Designing a nanobody against a DUF1799 protein

A tryptophan, large and aromatic, stands on a helix at the site considered here. It belongs to the target, a DUF1799 domain-containing protein from Oceanospirillum sediminis, and the binder is a nanobody. Every structure and outcome below is computed, and none is measured.

Target sequence: MDVLPENWLALQIFLQCQTQWRVIAGMGGAFYQGLDYPSVDVVIRLQAPKKKRRKTFQAVQLIEQGALSRINEKN

Starting binder: QVQLVESGGGLVQAGGSLRLSCAASGYTSDIILMGWFRQAPGKEREGVAAMVLAADAPLYADSVKGRFTISRDKGKNTVYLQMDSLKPEDTATYYCAAFTAENIGTGGLQWGQGTQVTVSS

A model of the two together, with the target as the first chain:
Amino acid sequence: MDVLPENWLALQIFLQCQTQWRVIAGMGGAFYQGLDYPSVDVVIRLQAPKKKRRKTFQAVQLIEQGALSRINEKN
Amino acid sequence: QVQLVESGGGLVQAGGSLRLSCAASGYTSDIILMGWFRQAPGKEREGVAAMVLAADAPLYADSVKGRFTISRDKGKNTVYLQMDSLKPEDTATYYCAAFTAENIGTGGLQWGQGTQVTVSS
């Protein structure tokens, strides 16, 4: 994927969803599993054009993967 | 903590080019994404371009797509914004920003001090 369509919207949605991480307590602190996708879907449906929602979700997932990669490397 | 330092701003004629740099220091292994925002007088700060570092994937605002290119130096914690075909509307203070592991859960960003870009007609 060379450049993500609706690139900035996906980042905005990702940032808006930072309260929606699935987290497990008790592994030396918080362990982040990933974003709650029903919650991400709600934000996408409110902000993204209907025909661009699939690509927007895929872009959010790419950013999520980058976030989880950094968290896991830190531990 | 991550510290961000911008450079490369200045005065340029319409149609010209500038290259902004943002050097990161501190706990740079925490950085998930680095990017550029801008704020013109009397306007809200808006996103310009960002790079998801693990995927080496650029993101662009529609207003700059095709004119601006974000890149990174793989040996350094530095991102660049190549700004071509500049317009007077691009005049703004440009801020480097980073989303780090410390921002998980809050949605905040780490900010640089800003660098002025002025495009004369």
């Amino acid at each position: 994927m060379d450049v993500l369509p609706e690139n900035w919207l996906a980042l905005q949605i990702f940032l808006q969803c930072q309260t929606q991480w699935r987290v497990i307590a008790g592994m030396g602190g918080a362990f982040y599993q990933g974003l709650d996708y029903p919650s991400v879907d709600v934000v996408i449906r409110l902000q993204a054009p209907k025909k661009k929602r699939r690509k927007t979700f895929q872009a959010v997932q790419l950013i999520e993967q980058g976030a989880l990669s950094r968290i896991n490397e830190k531990n | 903590q991550v510290q961000l330092v911008e450079s490369g701003g200045g005065l340029v004629q319409a149609g010209g080019s500038l290259r902004l740099s943002c050097a990161a220091s501190g706990y740079t292994s925490d950085i998930i994404l680095m990017g550029w925002f801008r704020q013109a007088p009397g306007k809200e700060r808006e996103g310009v371009a960002a790079m998801v570092l693990a995927a080496d994937a650029p993101l662009y605002a529609d207003s700059v797509k095709g004119r601006f290119t974000i890149s990174r130096d793989k040996g350094k914690n530095t991102v660049y914004l190549q700004m071509d075909s500049l317009k007077p509307e691009d005049t703004a203070t440009y801020y480097c920003a980073a989303f780090t592991a410390e921002n998980i859960g809050t949605g905040g960003l780490q900010w640089g001090q800003g660098t002025q870009v002025t495009v004369s007609s």

Numbering is sequential along each chain, with no antibody scheme. Mutations are always in the binder and carry forward only when a design beats the running best, initially the starting binder.

Does the design with Gly105 to Glu, Gly107 to Ile and Leu109 to Trp retain, exceed or fall short of the running best's binding?

Prediction: It falls short. In CDR3, Gly105 makes a backbone hydrogen bond with target Gln18, while Gly107 and Leu109 lie by target Leu15. The variant cannot be placed reliably, so crowding by the larger side chains is only a guess.

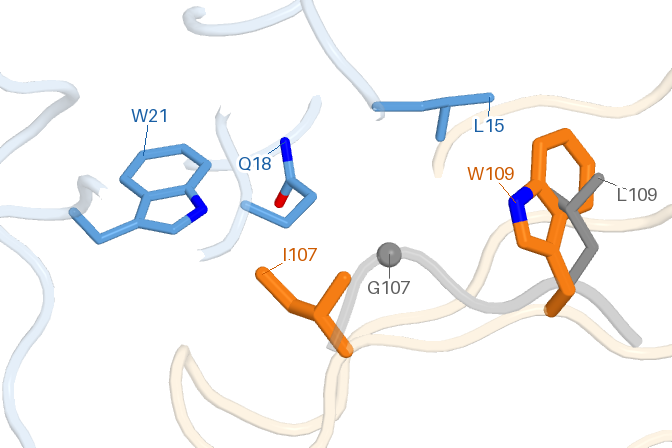
Gly107 to Ile and Leu109 to Trp, overlaid on the earlier pose near target Leu15, Gln18 and Trp21, with old side chains gray, new ones orange and target residues blue. Dashes in these pictures mark polar contacts in a single prediction; some don't hold up in repeat predictions, and the text doesn't count them.

Suppose someone swaps in Ser29 to Asn, Val52 to Tyr and Leu59 to Met. Is that an upgrade for binding?

Prediction: No, more of a wash. The pose shifts, and CDR1's Asn29 forms a backbone hydrogen bond to target Arg70. In CDR2, position 52 trades target Ile63 for Leu4, while Met59 keeps target Leu11 and exchanges Asn7 for Glu6 and Trp8.

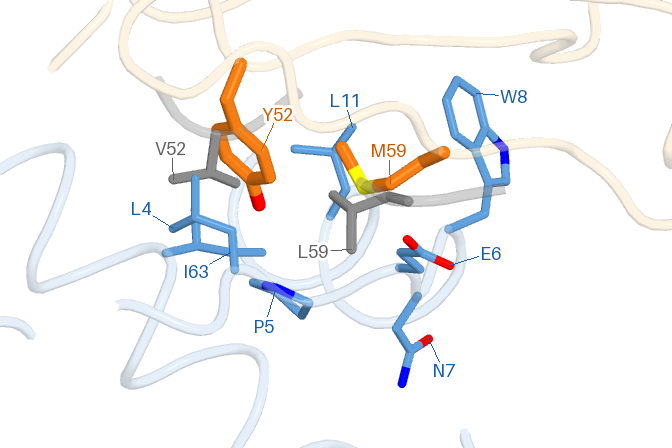
Leu59 to Met and Val52 to Tyr near target Leu4, Trp8, Leu11 and Ile63.

Do Pro58 to Thr, Ile104 to Leu and Gly108 to Arg reduce the binder's hold?

Prediction: No, the hold is essentially unaffected. CDR3's Leu104 meets the same hydrophobic target residues as its isomer: Trp21, Tyr32 and Ile71. Positions 58 and 108 make no lasting contact before or after.

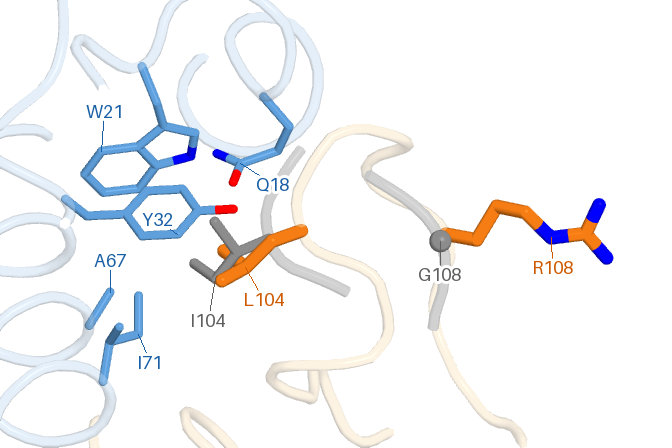
Ile104 to Leu and Gly108 to Arg, with target Trp21, Tyr32 and Ile71.

Relative to the running best, does Leu59 to Glu raise or lower binding?

Prediction: Neither, most likely. Glu59 leaves target Leu11 and sits near the like-charged target Glu6. The pose shifts, bringing binder Leu33 and Ala97 against target Trp8, which may compensate.

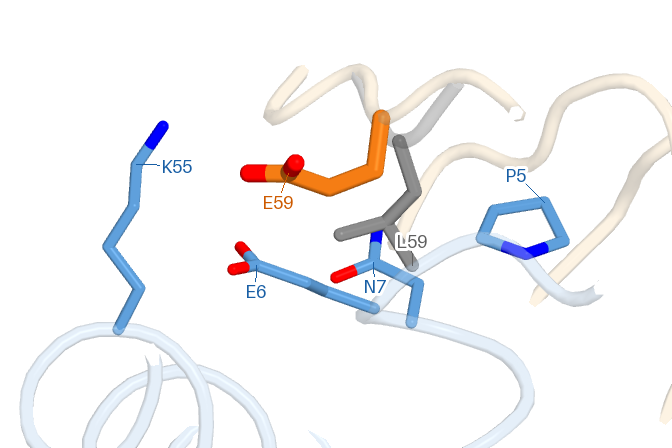
Leu59 to Glu near target Glu6 and Asn7, with the old binder overlaid on the new pose.

Could Ile32 to Gln, Phe99 to Ala and Gly105 to Gln weaken the interaction?

Prediction: Yes, greatly. Ile32 in CDR1 rests against target Ala67 and Arg70, and Phe99 in CDR3 covers target Phe14, Leu15 and Gln18. No dependable pose emerges, perhaps because two hydrophobic contacts go just as the flexible Gly105 is replaced.

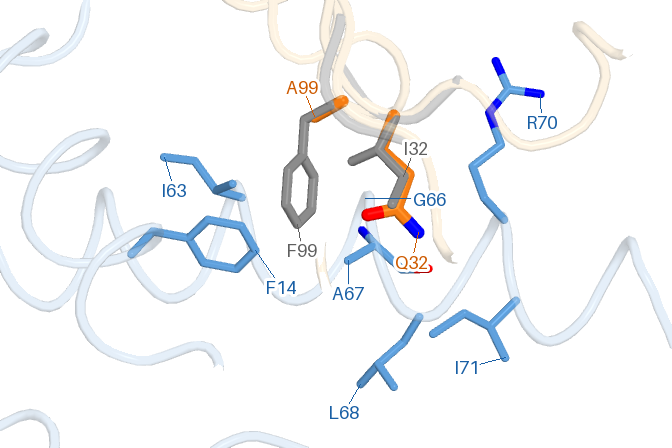
Ile32 to Gln and Phe99 to Ala, overlaid on the earlier pose near target Phe14, Ala67 and Arg70.

Does Leu59 to Arg weaken or strengthen the association?

Prediction: It weakens it. Leucine lies against target Asn7 and Leu11, whereas the arginine design has no reliable placement. Charge pairing with target Glu6 might seem attractive, and the contacts leave this loss unexplained.

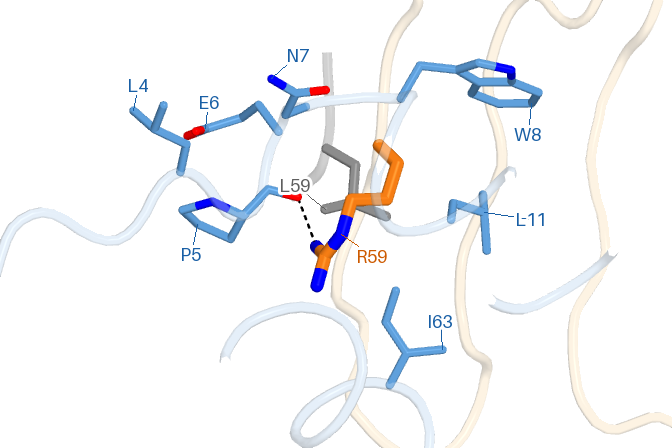
Leu59 to Arg near target Glu6, Asn7 and Leu11.

Does the design with Tyr27 to Asp, Ala55 to Tyr and Ile104 to Phe retain, exceed or fall short of the running best's binding?

Prediction: It exceeds it and becomes the running best. Where alanine made no lasting contact, CDR2's Tyr55 lies against target Gly66 and hydrogen bonds to the backbone of target Leu62 and Gly66. A helix glycine plausibly leaves room for a flat ring. Phe104 adds target Ala67 to the old contacts, and position 27 stays uninvolved. No single mutation can be credited.

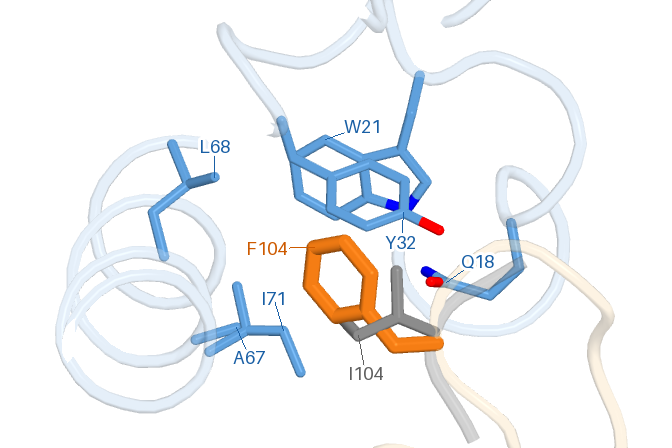
Ile104 to Phe among target Trp21, Tyr32, Ala67 and Ile71.

Suppose Ile31 to Phe, Tyr55 to Pro and Asn103 to Phe go in. Is that an upgrade?

Prediction: No, a large downgrade, with no trustworthy pose. Ile31's backbone bonds to target Arg70, and Asn103 only grazes target Gln18. Proline cannot supply Tyr55's ring or hydrogen bonds, though either new phenylalanine may also interfere.

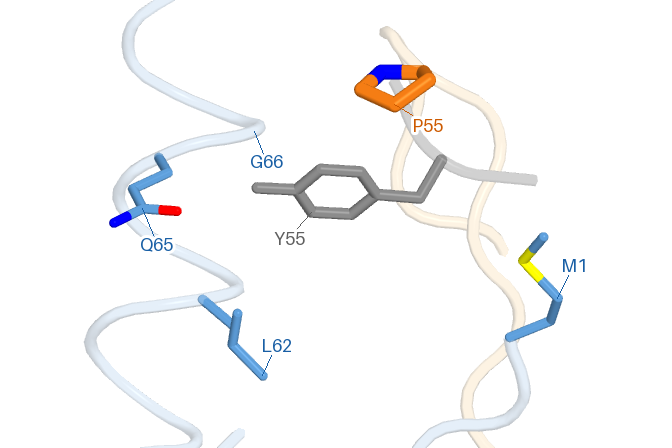
Tyr55 to Pro beside target Leu62, Gln65 and Gly66.

Does Leu59 to Trp reduce the binder's hold?

Prediction: Yes, the hold is reduced. Tryptophan gives up target Leu11 and reaches target Asn7, Ala59 and Ile63. Since glutamate also lost Leu11 without penalty, bulk seems the likelier problem.

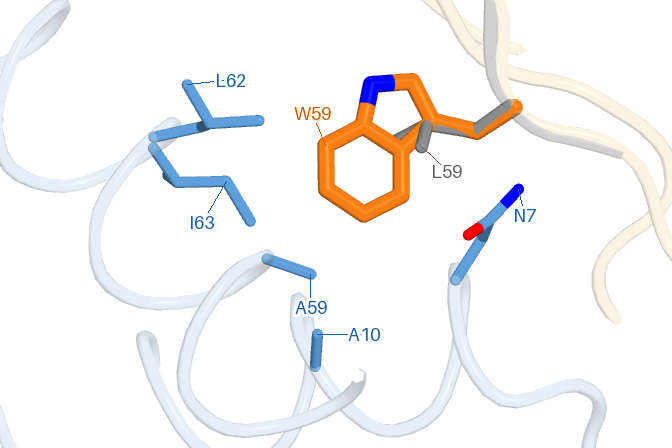
Leu59 to Trp near target Asn7, Ala59 and Ile63, with the old binder overlaid on the new pose.

Is Asp30 to Ser expected to raise or lower binding?

Prediction: Raise it, most likely, and Ser30 carries forward. CDR1's Asp30 forms a salt bridge with target Lys74, while serine makes no lasting contact. The contacts do not explain the gain, although exposed salt bridges often contribute little.

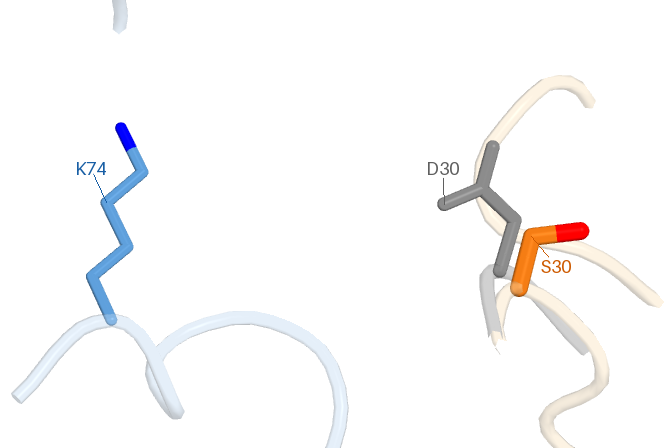
Asp30 to Ser beside target Lys74.

Could Tyr55 to Phe, Gly105 to Phe and Leu109 to Phe weaken the interaction?

Prediction: Yes, severely. Lacking the hydroxyl, Phe55 loses the hydrogen bonds to target Leu62 and Gly66. Phe105 touches target Tyr32 but loses the bond to Gln18, while Phe109 still meets target Leu15. The lost polar contacts may share the blame.

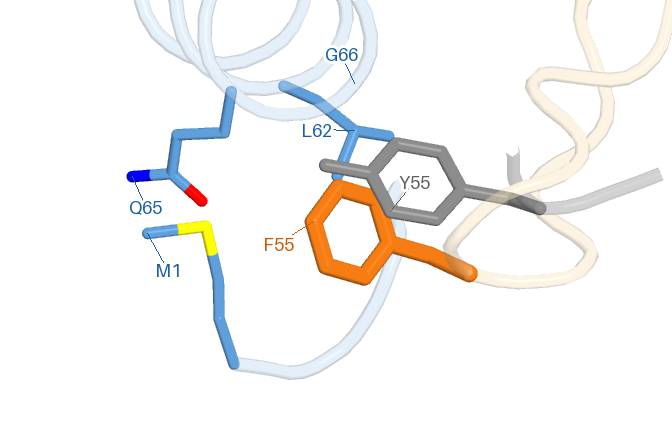
Tyr55 to Phe beside target Leu62, Gln65 and Gly66.

Do Ile31 to Val, Tyr55 to Trp and Ala57 to Gln weaken or strengthen the association?

Prediction: They weaken it. Val31 keeps the backbone bond to target Arg70. Trp55 still covers target Gln65 and Gly66 but lacks tyrosine's hydrogen bonds. Position 57 leaves target Leu4, as do binder Val52 and Leu59, suggesting a loosened CDR2.

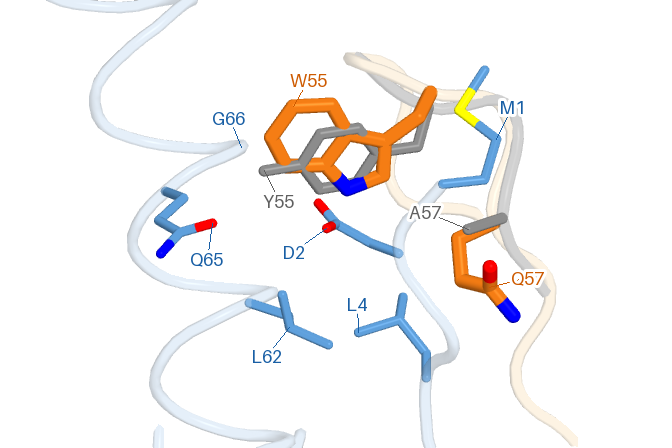
Tyr55 to Trp and Ala57 to Gln near target Leu4, Gln65 and Gly66.

Does the design with Leu59 to Phe, Phe104 to Asn and Gly105 to Leu retain, exceed or fall short of the running best's binding?

Prediction: It falls far short. Small, polar Asn104 only skims target Trp21, Tyr32 and Ile71, probably leaving that hydrophobic patch poorly filled. Leu105 loses the bond to target Gln18, and Phe59 trades target Leu11 for Trp8 and Ile63.

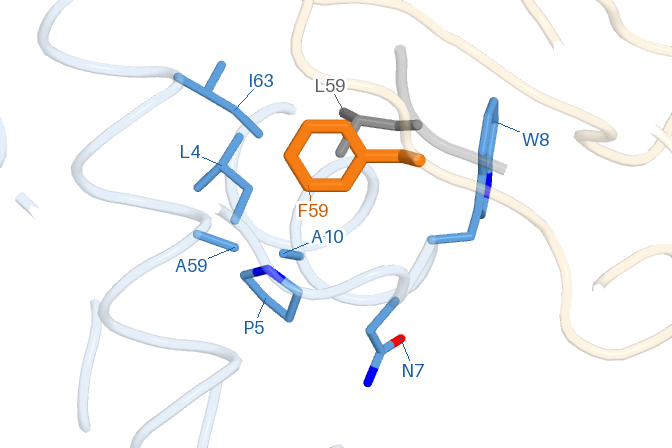
Leu59 to Phe near target Leu4, Trp8 and Ile63.

Suppose someone introduces Phe99 to Ala, Phe104 to Leu and Thr106 to Gly. Is that an upgrade?

Prediction: No, a steep downgrade. Ala99 loses target Phe14 and Gln18 and hardly reaches Leu15. Leu104 loses target Ala67, and position 106 stays peripheral. Leucine at 104 was tolerated earlier, which casts suspicion on Ala99 without isolating it.

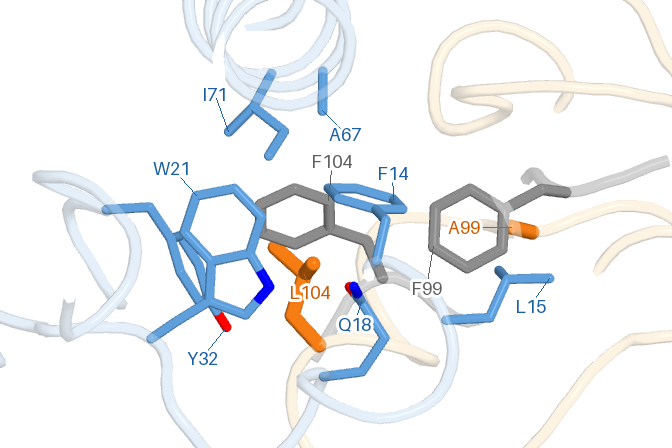
Phe104 to Leu and Phe99 to Ala near target Phe14, Leu15, Trp21 and Tyr32.

Does Phe99 to Leu reduce the binder's hold?

Prediction: No, the hold becomes firmer, and Leu99 carries forward. It keeps target Phe14 but releases Leu15 and Gln18, and binder Gly105 loses its bond to Gln18. Meanwhile binder Leu53 gains target Arg70 and binder Tyr55 settles against target Leu62. A smaller hydrophobic side chain may let CDR2 seat better.

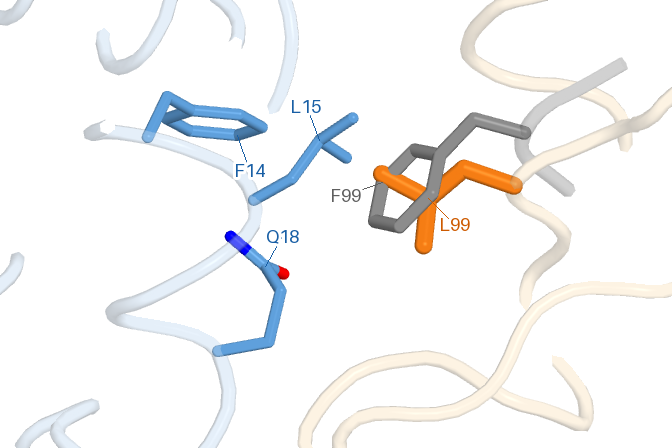
Phe99 to Leu beside target Phe14, Leu15 and Gln18.

Are Leu33 to Arg, Leu99 to Val and Gly107 to Ile expected to raise or lower binding?

Prediction: Lower it sharply, with no credible pose. CDR1's Leu33 lies against target Leu11, an awkward setting for a charge. Valine may be too short to reach target Phe14, and isoleucine may crowd target Gln18 and Thr19, which Gly107 brushes.

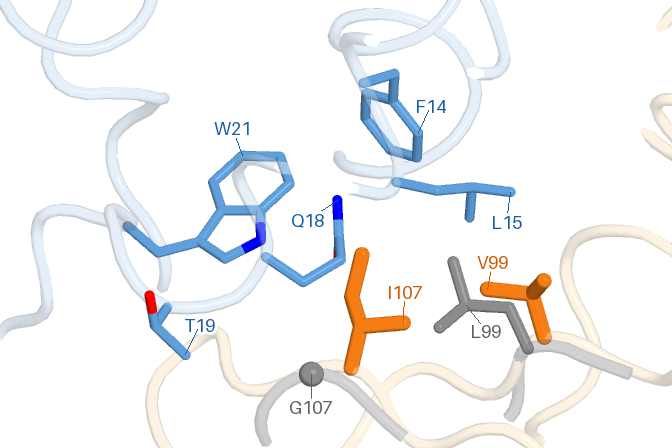
Gly107 to Ile and Leu99 to Val, overlaid on the earlier pose near target Phe14, Gln18 and Thr19.

Could Ser30 to Arg, Ala50 to Val and Leu53 to Tyr weaken the interaction?

Prediction: Unlikely; they should strengthen it, and all three are kept. Unlike serine, Arg30 reaches target Arg70 and Ile71, hydrogen bonding to the Arg70 backbone despite the like charge. In CDR2, Val50 adds target Leu11 to alanine's Trp8 contact, and Tyr53 keeps target Arg70. Tyr55 loses its bond to target Gly66, but the added packing may outweigh that.

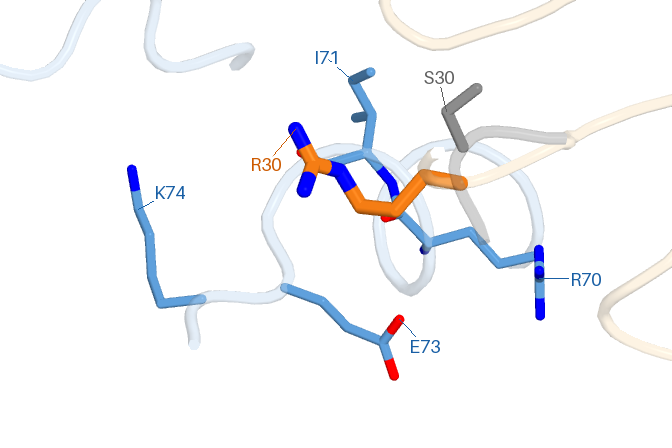
Ser30 to Arg near target Arg70, Ile71 and Lys74.

This last design is the overall best, predicted to bind far better than the start, with a confidently modelled interface.

Final binder: QVQLVESGGGLVQAGGSLRLSCAASGDTSRIILMGWFRQAPGKEREGVAVMVYAYDAPLYADSVKGRFTISRDKGKNTVYLQMDSLKPEDTATYYCAALTAENFGTGGLQWGQGTQVTVSS

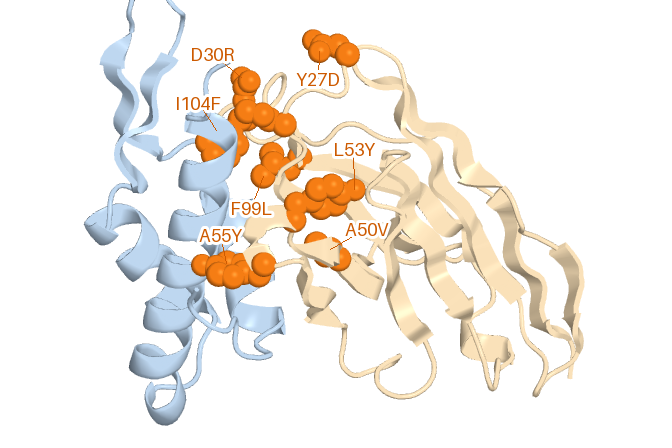
The final complex, with the target pale blue, the binder pale orange and side chains that differ from the start as orange spheres.

For this target, the predictions favor hydrophobic side chains of fitting size. Binder Phe104 covers target Trp21, Tyr32, Ala67 and Ile71, binder Leu99 and Leu33 meet target Phe14, and binder Val50 and Leu59 share target Trp8 and Leu11. They also favor hydrogen bonds to the target's helix backbone, from Tyr55 to Leu62 and from Arg30 to Arg70. Of these choices, only leucine at 59 and 99 is tested against alternatives on its own.

Single mutations argue against binder Asp30, Arg59 and Trp59. With less certainty, since they come in groups, the predictions also disfavor replacing Tyr55, shrinking 99 below leucine, putting a charge at 33 or a small polar residue at 104, and enlarging Gly105 or Gly107.